Nanobody variants against a bacterial phosphoribosyl-AMP cyclohydrolase

Target, phosphoribosyl-AMP cyclohydrolase: MNNNIKCEEGAVFSPRFDANGLIVAVVSDADTLEVLMVAYMNEQALNQTLKTGIAHYWSRSRNTLWKKGETSGNFQDIEEIRVDCDQDALWLKVKVRGSGPTCHTGRKSCFYRRMDQQKKLFFKS

Starting nanobody, numbered sequentially along the chain: EVQLVESGGGLVKPGGSLRLSCAASGFTGTIYLMAWFRQAPGKEREFVSKIPRDGEIDYADSVKGRFTISRDNAKNSLYLQMNSLRAEDTAVYYCARNVISRYIYRRIWGQGTLVTVSS

Predicted structure:
Amino acid sequence: MNNNIKCEEGAVFSPRFDANGLIVAVVSDADTLEVLMVAYMNEQALNQTLKTGIAHYWSRSRNTLWKKGETSGNFQDIEEIRVDCDQDALWLKVKVRGSGPTCHTGRKSCFYRRMDQQKKLFFKS
Amino acid sequence: EVQLVESGGGLVKPGGSLRLSCAASGFTGTIYLMAWFRQAPGKEREFVSKIPRDGEIDYADSVKGRFTISRDNAKNSLYLQMNSLRAEDTAVYYCARNVISRYIYRRIWGQGTLVTVSS
């Protein structure tokens, strides 16, 4: 109970990583607030993000640190980081260098399909 | 609260030198890094150099060997020594800090100082 009050109401940044040492990061465009991607960070990725001001994630498939944009040049510069109420999720507001795509499919956002009333996917323009 | 003010910009001929300064006032929170960015007309703001609280100083490839970032903790100031200037270095130069203040991690920006490299 005391930990919940300190976590939800206090001034201390105390991110809660899950059993696998990961915290989810919701990533949005700093200007439009459009959600660009969702990824995971471990403590190393978070520390590198804070230190460099460039978003770093943990690649679960490659089991390695992932500096977003390193190959494409479309680095994600951090403008702001917020935490959710129990500090088990992060909200990253980023500026993508070169105004390039965030998604490996070449799209600005990884959220490029909508579900309709029949649970069918269609592309967001 | 924290204010960043750049100075030292001006007109200089190719091959010349300038030293930019960034004074900070209003202390709060933890500083994670200090950096210089620049924005040429019609282009996106681009990274120039950074000096983190711990870790290695870093430079954009286009300025390595010509620019030197430094800081003076006693004066709460950041500097950029720019040598061998070229026309493509013409830009507004901004200092920046990534800080945690009142439990928000954010990048704060100065107002900018214009550097013009012209014959």
């Amino acid at each position: 109970m005391n930990n919940n009050i300190k976590c939800e109401e206090g001034a201390v940044f105390s991110p809660r990583f899950d059993a696998n040492g990961l915290i989810v990061a919701v990533v949005s465009d700093a200007d439009t607030l459009e959600v660009l991607m969702v990824a995971y960070m471990n403590e190393q990725a978070l520390n590198q993000t804070l230190k460099t001001g460039i978003a770093h994630y943990w690649s679960r498939s490659r089991n390695t640190l992932w500096k977003k944009g390193e190959t494409s040049g479309n680095f994600q510069d951090i403008e702001e980081i917020r935490v959710d109420c129990d500090q088990d999720a992060l909200w990253l507001k980023v500026k993508v260098r070169g105004s390039g795509p965030t998604c490996h499919t070449g799209r600005k956002s990884c959220f490029y399909r909508r579900m309709d009333q029949q649970k069918k996917l269609f592309f967001k323009s | 609260e924290v204010q960043l003010v750049e100075s030292g910009g001006g007109l200089v001929k190719p091959g010349g030198s300038l030293r930019l300064s960034c004074a900070a006032s209003g202390f709060t929170g933890t500083i994670y890094l200090m950096a210089w960015f620049r924005q040429a007309p019609g282009k996106e703001r681009e990274f120039v150099s950074k000096i983190p609280r711990d870790g290695e100083i870093d430079y954009a490839d286009s300025v390595k060997g010509r620019f030197t970032i430094s800081r003076d903790n006693a004066k709460n100031s950041l500097y950029l020594q720019m040598n061998s200037l070229r026309a493509e270095d013409t830009a507004v130069y901004y200092c920046a800090r990534n800080v945690i203040s009142r439990y928000i991690y954010r990048r704060i920006w100065g107002q900018g100082t214009l550097v013009t490299v012209s014959s």

All structures and binding effects here are computed predictions, not laboratory measurements.

1. The first variant makes two swaps in the binder's CDR3 loop, Y to F at position 105 and R to N at position 106. Y105 lies against target L50, I78 and I81 and hydrogen-bonds to the L50 backbone, while R106 grazes target E79 and E80. Predicted affinity decreases sharply from the start. No reliable pose emerges, and the effects of the two swaps cannot be separated.

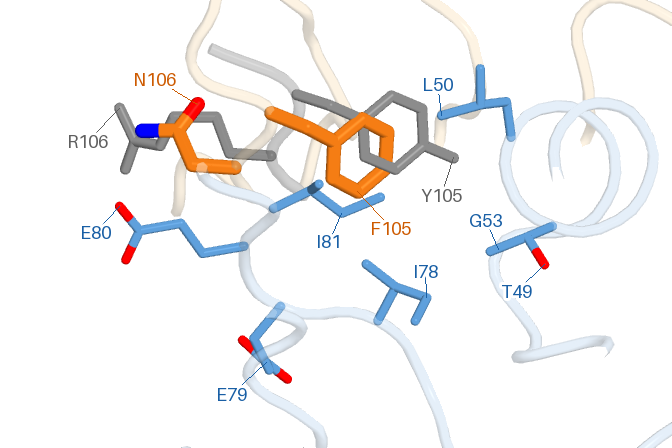
Y to F at position 105 and R to N at position 106 near target L50, E79, E80 and I81, with old side chains gray, new ones orange and target residues blue. These views use one predicted model apiece and draw its polar contacts as dashes; the discussion ignores those that don't recur across predictions.

2. Y to F at position 103 is paired with Y to F at position 105. Y103 rests on target A11, and Y105 bonds to the backbone of target L50. The modelled interaction gets much weaker, and the binder's placement becomes uncertain. Only the two hydroxyl groups are removed, so at least one probably matters.

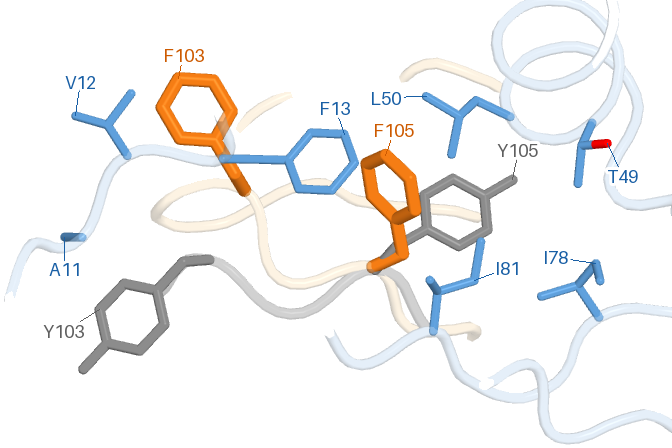
Y to F at positions 103 and 105, overlaid on the earlier design's pose near target A11, L50 and I81.

3. R to D at position 106 replaces the arginine that brushes target E79 and E80. Predicted affinity decreases greatly. There is no dependable pose to inspect, but a negative charge beside two glutamates would plausibly be repelled.

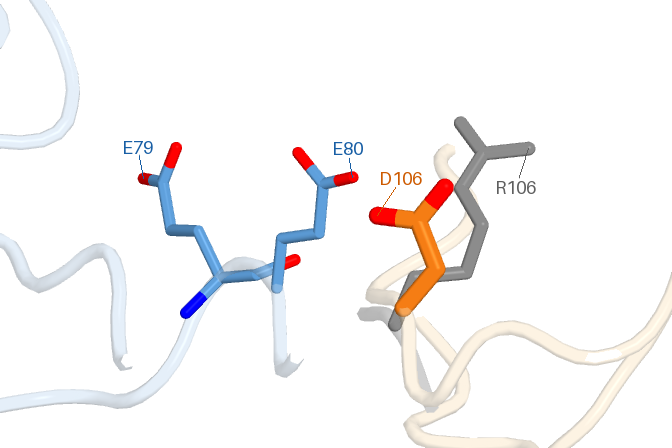
R to D at position 106, beside target E79 and E80.

4. Y to L at position 105 exchanges the ring lying against target L50, I78 and I81 for a branched side chain. The modelled interaction gets far weaker, with no trustworthy pose. Leucine is hydrophobic too, so this site appears to need the tyrosine's shape, its hydroxyl or both.

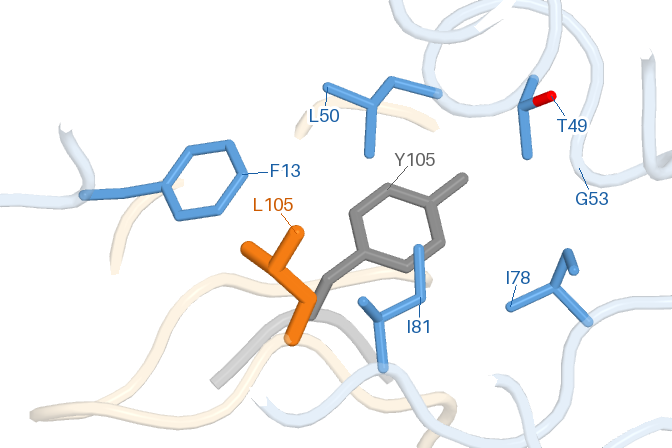
Y to L at position 105, among target F13, L50, I78 and I81.

5. Y to M at position 105 offers the same target patch a flexible side chain. Predicted affinity again decreases steeply, and the pose is unresolved. Methionine can adapt to a nonpolar surface, but that seems a poor substitute for a ring carrying a hydrogen-bond donor.

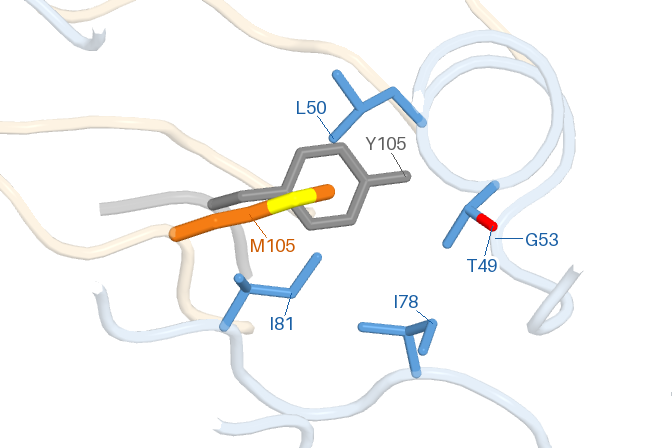
Y to M at position 105, near target L50, I78 and I81.

6. This variant combines Y to L at position 32, in CDR1, with Y to G at position 103. The tyrosines touch target L50 and A11, respectively. The modelled interaction gets weaker. The new contacts cannot be placed reliably, and either lost ring could be responsible.

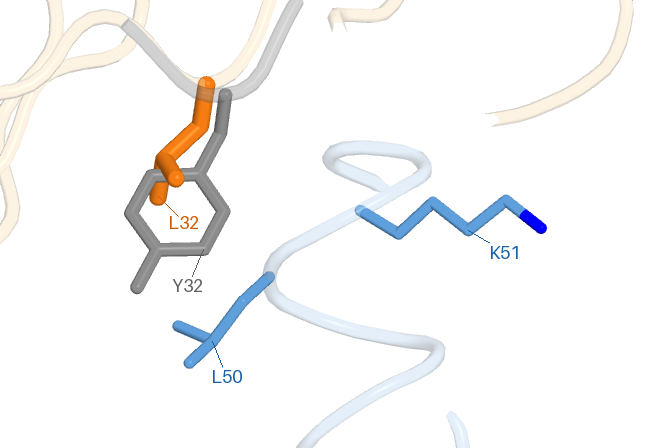
Y to L at position 32, beside target L50 and K51.

7. R to M at position 106 makes the side chain bordering target E79 and E80 neutral while keeping it long. The result is a large decrease in predicted affinity, so the start remains the running best. No clear pose is found. Since neutral and acidic replacements both fare badly, arginine's charge or hydrogen-bonding ability probably suits this acidic stretch.

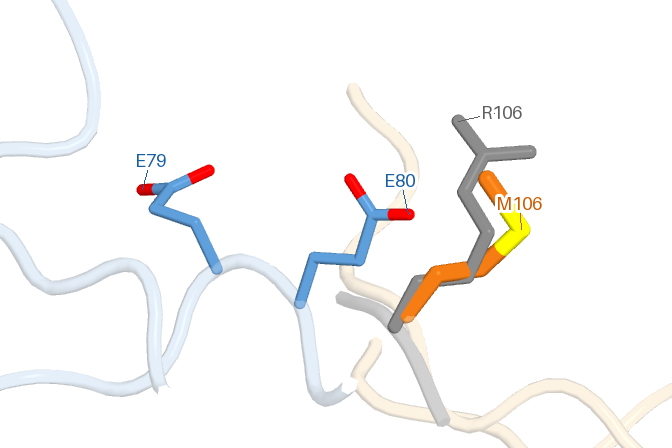
R to M at position 106, beside target E79 and E80.

8. M to E at position 34 comes with Y to G at position 103. M34 has no steady contact with the target, while Y103 rests on target A11. Predicted affinity increases, and both swaps enter the running best. Neither new residue touches the target consistently, so the contacts do not explain the gain, and neither swap can be credited alone. Glycine's acceptance here does hint that variant 6 suffered from losing binder Y32.

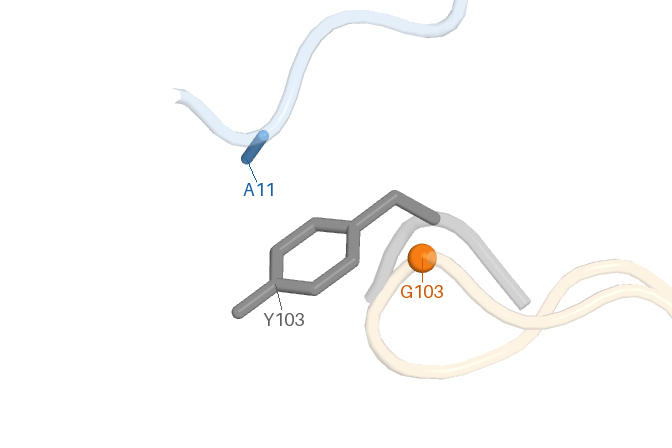
Y to G at position 103, beside target A11.

9. R to A at position 53, in CDR2, joins R to K at position 107. R53 makes no lasting target contact, whereas R107 forms a salt bridge with target D77 and a backbone hydrogen bond with target E79. Predicted affinity is essentially unchanged, and neither swap is kept. K107 retains the backbone bond and lies against E79, but the D77 bridge goes, as does one between binder D54 and target K51. These salt bridges may therefore be dispensable.

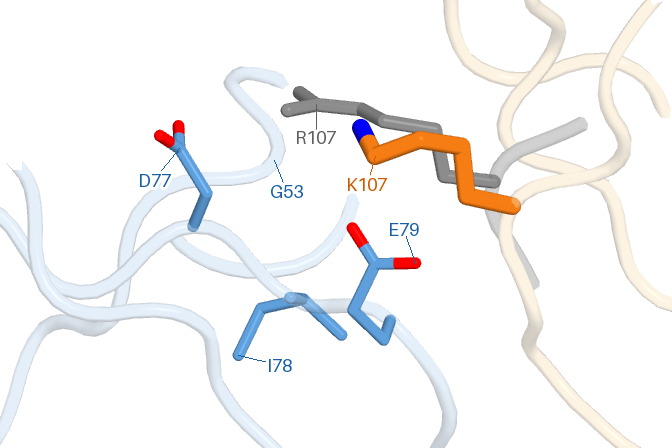
R to K at position 107, near target D77, I78 and E79.

10. K to Y at position 50 accompanies R to L at position 107. In the running best, K50 skims target T52 and I54, and R107 engages target D77 and E79. The modelled interaction gets much weaker, leaving no credible pose. Added bulk at position 50 or lost charge at position 107 could be the cause.

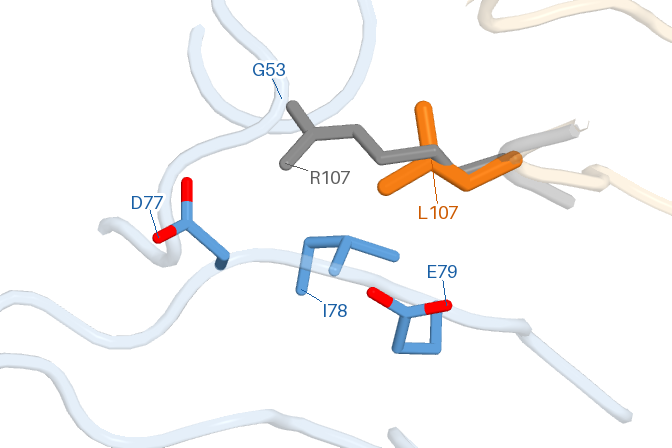
R to L at position 107, overlaid on the earlier design's pose near target D77 and E79.

11. I to L at position 100 reshapes a CDR3 side chain that has no stable target contact. The modelled interaction gets stronger, making this the running best. L100 lightly touches target F13. Binder E44 and D58 gain salt bridges with target K95 and R97, while binder R107 loses its bridge to target D77 and binder W109 its hydrogen bond to target E79. The gain may reflect a shift in how the whole binder sits.

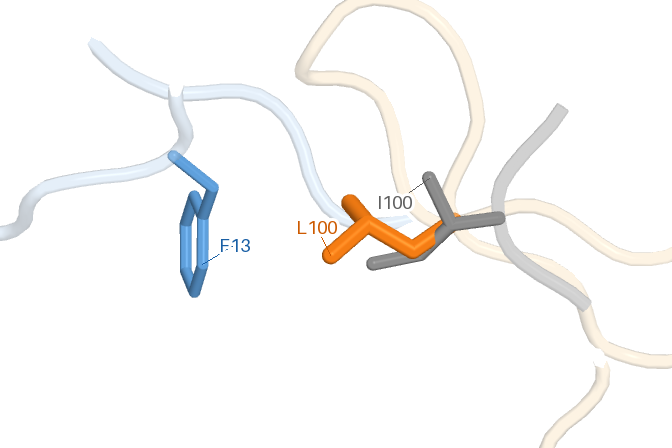
I to L at position 100, beside target F13.

12. L to F at position 100 enlarges the residue that just reaches target F13. Predicted affinity decreases, and leucine stays. Phenylalanine makes fuller contact with F13, so the contacts alone do not account for the loss. Its bulk may be awkward for the loop.

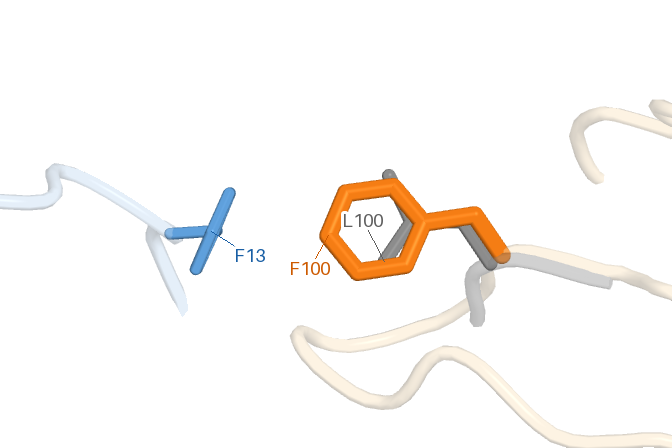
L to F at position 100, beside target F13.

13. Y to E at position 32 is combined with R to K at position 106. Y32 lies against target L50, and R106 now rests on target E80. The modelled interaction gets far weaker. E32 only grazes target L50 and K51, and K106 only grazes target E79 and E80. Among other shifts, binder R107 and W109 regain their bonds and binder E44 loses its salt bridge. Looser packing at either swapped position could explain the loss.

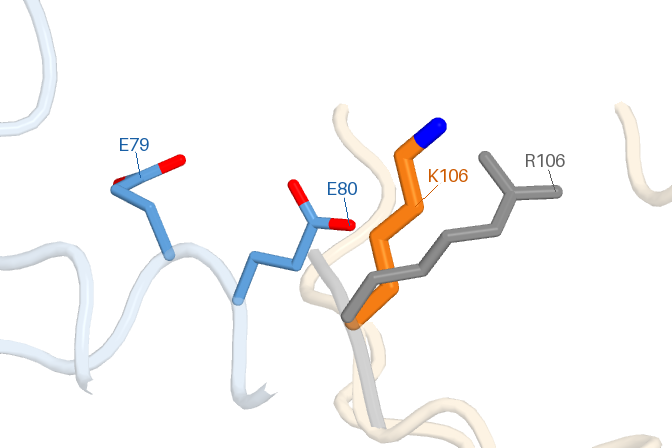
R to K at position 106, beside target E79 and E80.

14. Y to A at position 32, on its own, removes the ring that covers target L50. Predicted affinity decreases sharply. Alanine scarcely reaches target L50 and K51, and the return of binder R107's bridge to target D77 does not compensate. The ring's broad contact with L50 appears important.

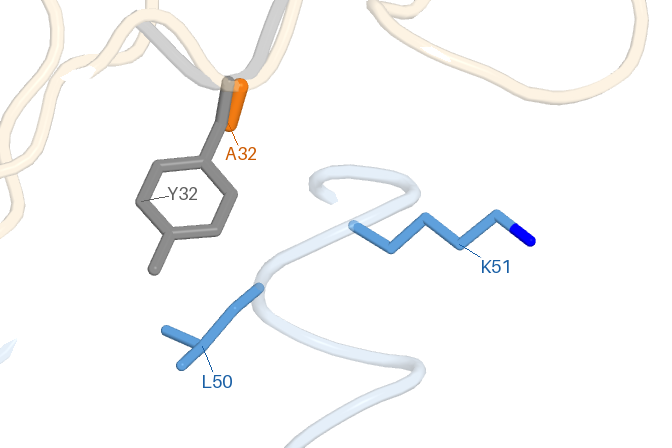
Y to A at position 32, beside target L50 and K51.

15. P to L at position 52 changes a CDR2 residue in faint contact with target K51. Predicted affinity increases, and the swap joins the running best. Leucine settles against target K51 and T52, probably helped by its longer reach. Binder R107 and W109 recover their bonds to target D77 and E79, while binder E44 and D58 lose their salt bridges and binder D54 its packing against target K51.

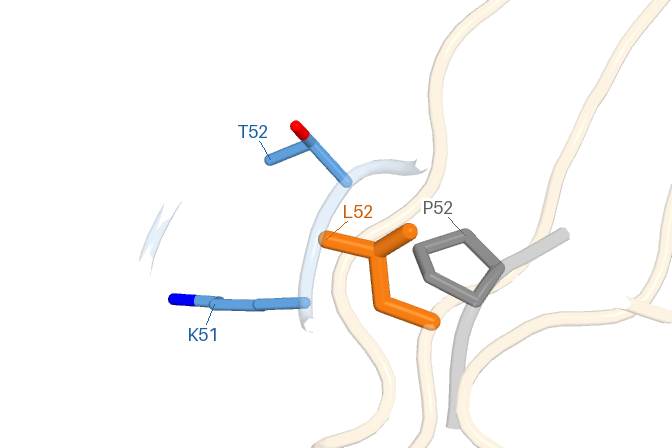
P to L at position 52, beside target K51 and T52.

16. Y to F at position 105, this time alone, removes the hydroxyl that bonds to the backbone of target L50. The modelled interaction gets much weaker. F105 keeps the contacts with target L50, I78 and I81 and the backbone bond to I81, but the bond to L50 is gone, and binder L52 slips off target T52. The hydroxyl thus seems to be an anchor, which also fits the leucine and methionine results at position 105.

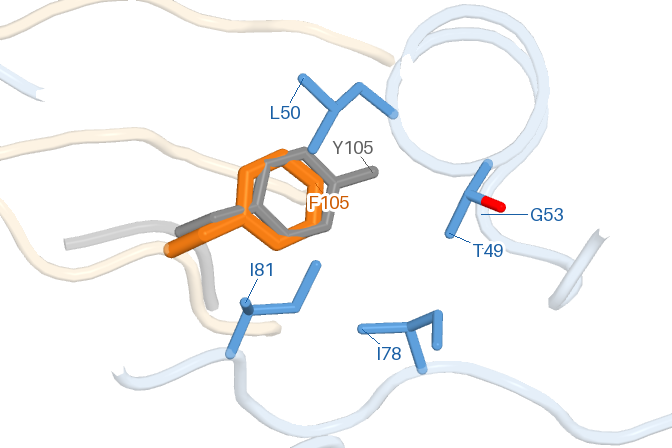
Y to F at position 105, among target L50, I78 and I81.

17. R to Y at position 106 is paired with R to T at position 107. These arginines lie along target D77, E79 and E80. Predicted affinity decreases greatly, and no reliable pose remains. Removing two positive charges beside an acidic strand is a likely cause, though each swap's share is unknown.

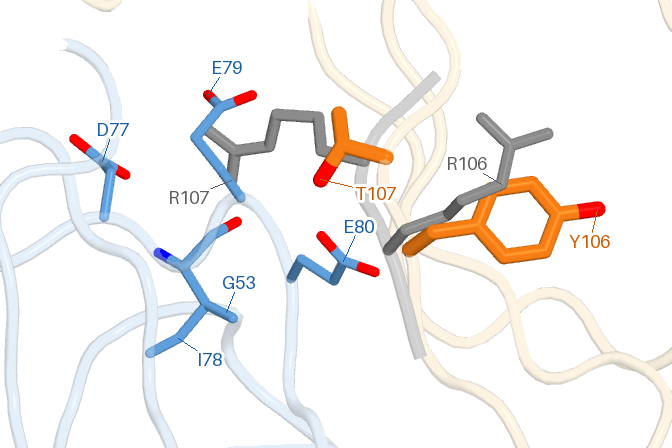
R to Y at position 106 and R to T at position 107, overlaid on the earlier design's pose near target D77, E79 and E80.

The best design overall is variant 15, with a modelled interaction far stronger than the start's. It carries M to E at position 34, P to L at position 52, I to L at position 100 and Y to G at position 103.

Final sequence: EVQLVESGGGLVKPGGSLRLSCAASGFTGTIYLEAWFRQAPGKEREFVSKILRDGEIDYADSVKGRFTISRDNAKNSLYLQMNSLRAEDTAVYYCARNVLSRGIYRRIWGQGTLVTVSS

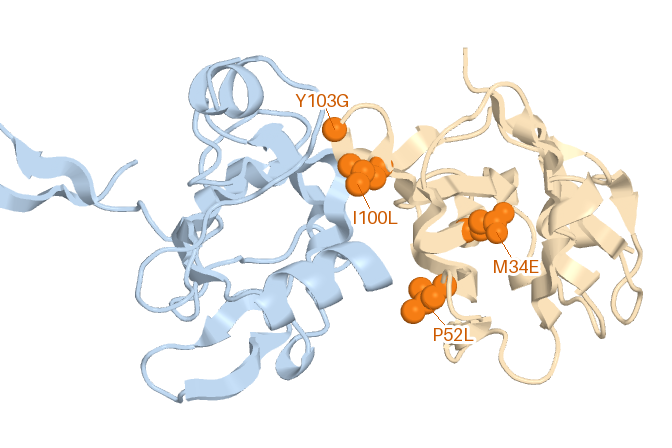
The final complex, with the target pale blue, the binder pale orange and side chains that differ from the start as orange spheres.

The predictions favor a binder whose CDR3 pairs, backbone to backbone, with the target strand at E79 and I81. Position 105 calls for tyrosine, with its ring on target L50, I78 and I81 and its hydroxyl bonded to the L50 backbone. Tyrosine is also preferred at position 32, against the same leucine. Beside the strand's acidic residues, arginine is favored at position 106, and either arginine or lysine appears acceptable at position 107.

Around this core, the predictions favor leucine at position 52, against target K51 and T52, and at position 100, near target F13. Binder E34 and G103 are supported only as a pair, with G103 making a backbone hydrogen bond to target A11 in the final model. The changes to avoid are losing the hydroxyl at 105, shrinking 32, putting phenylalanine at 100 and removing the positive charge that faces the acidic strand.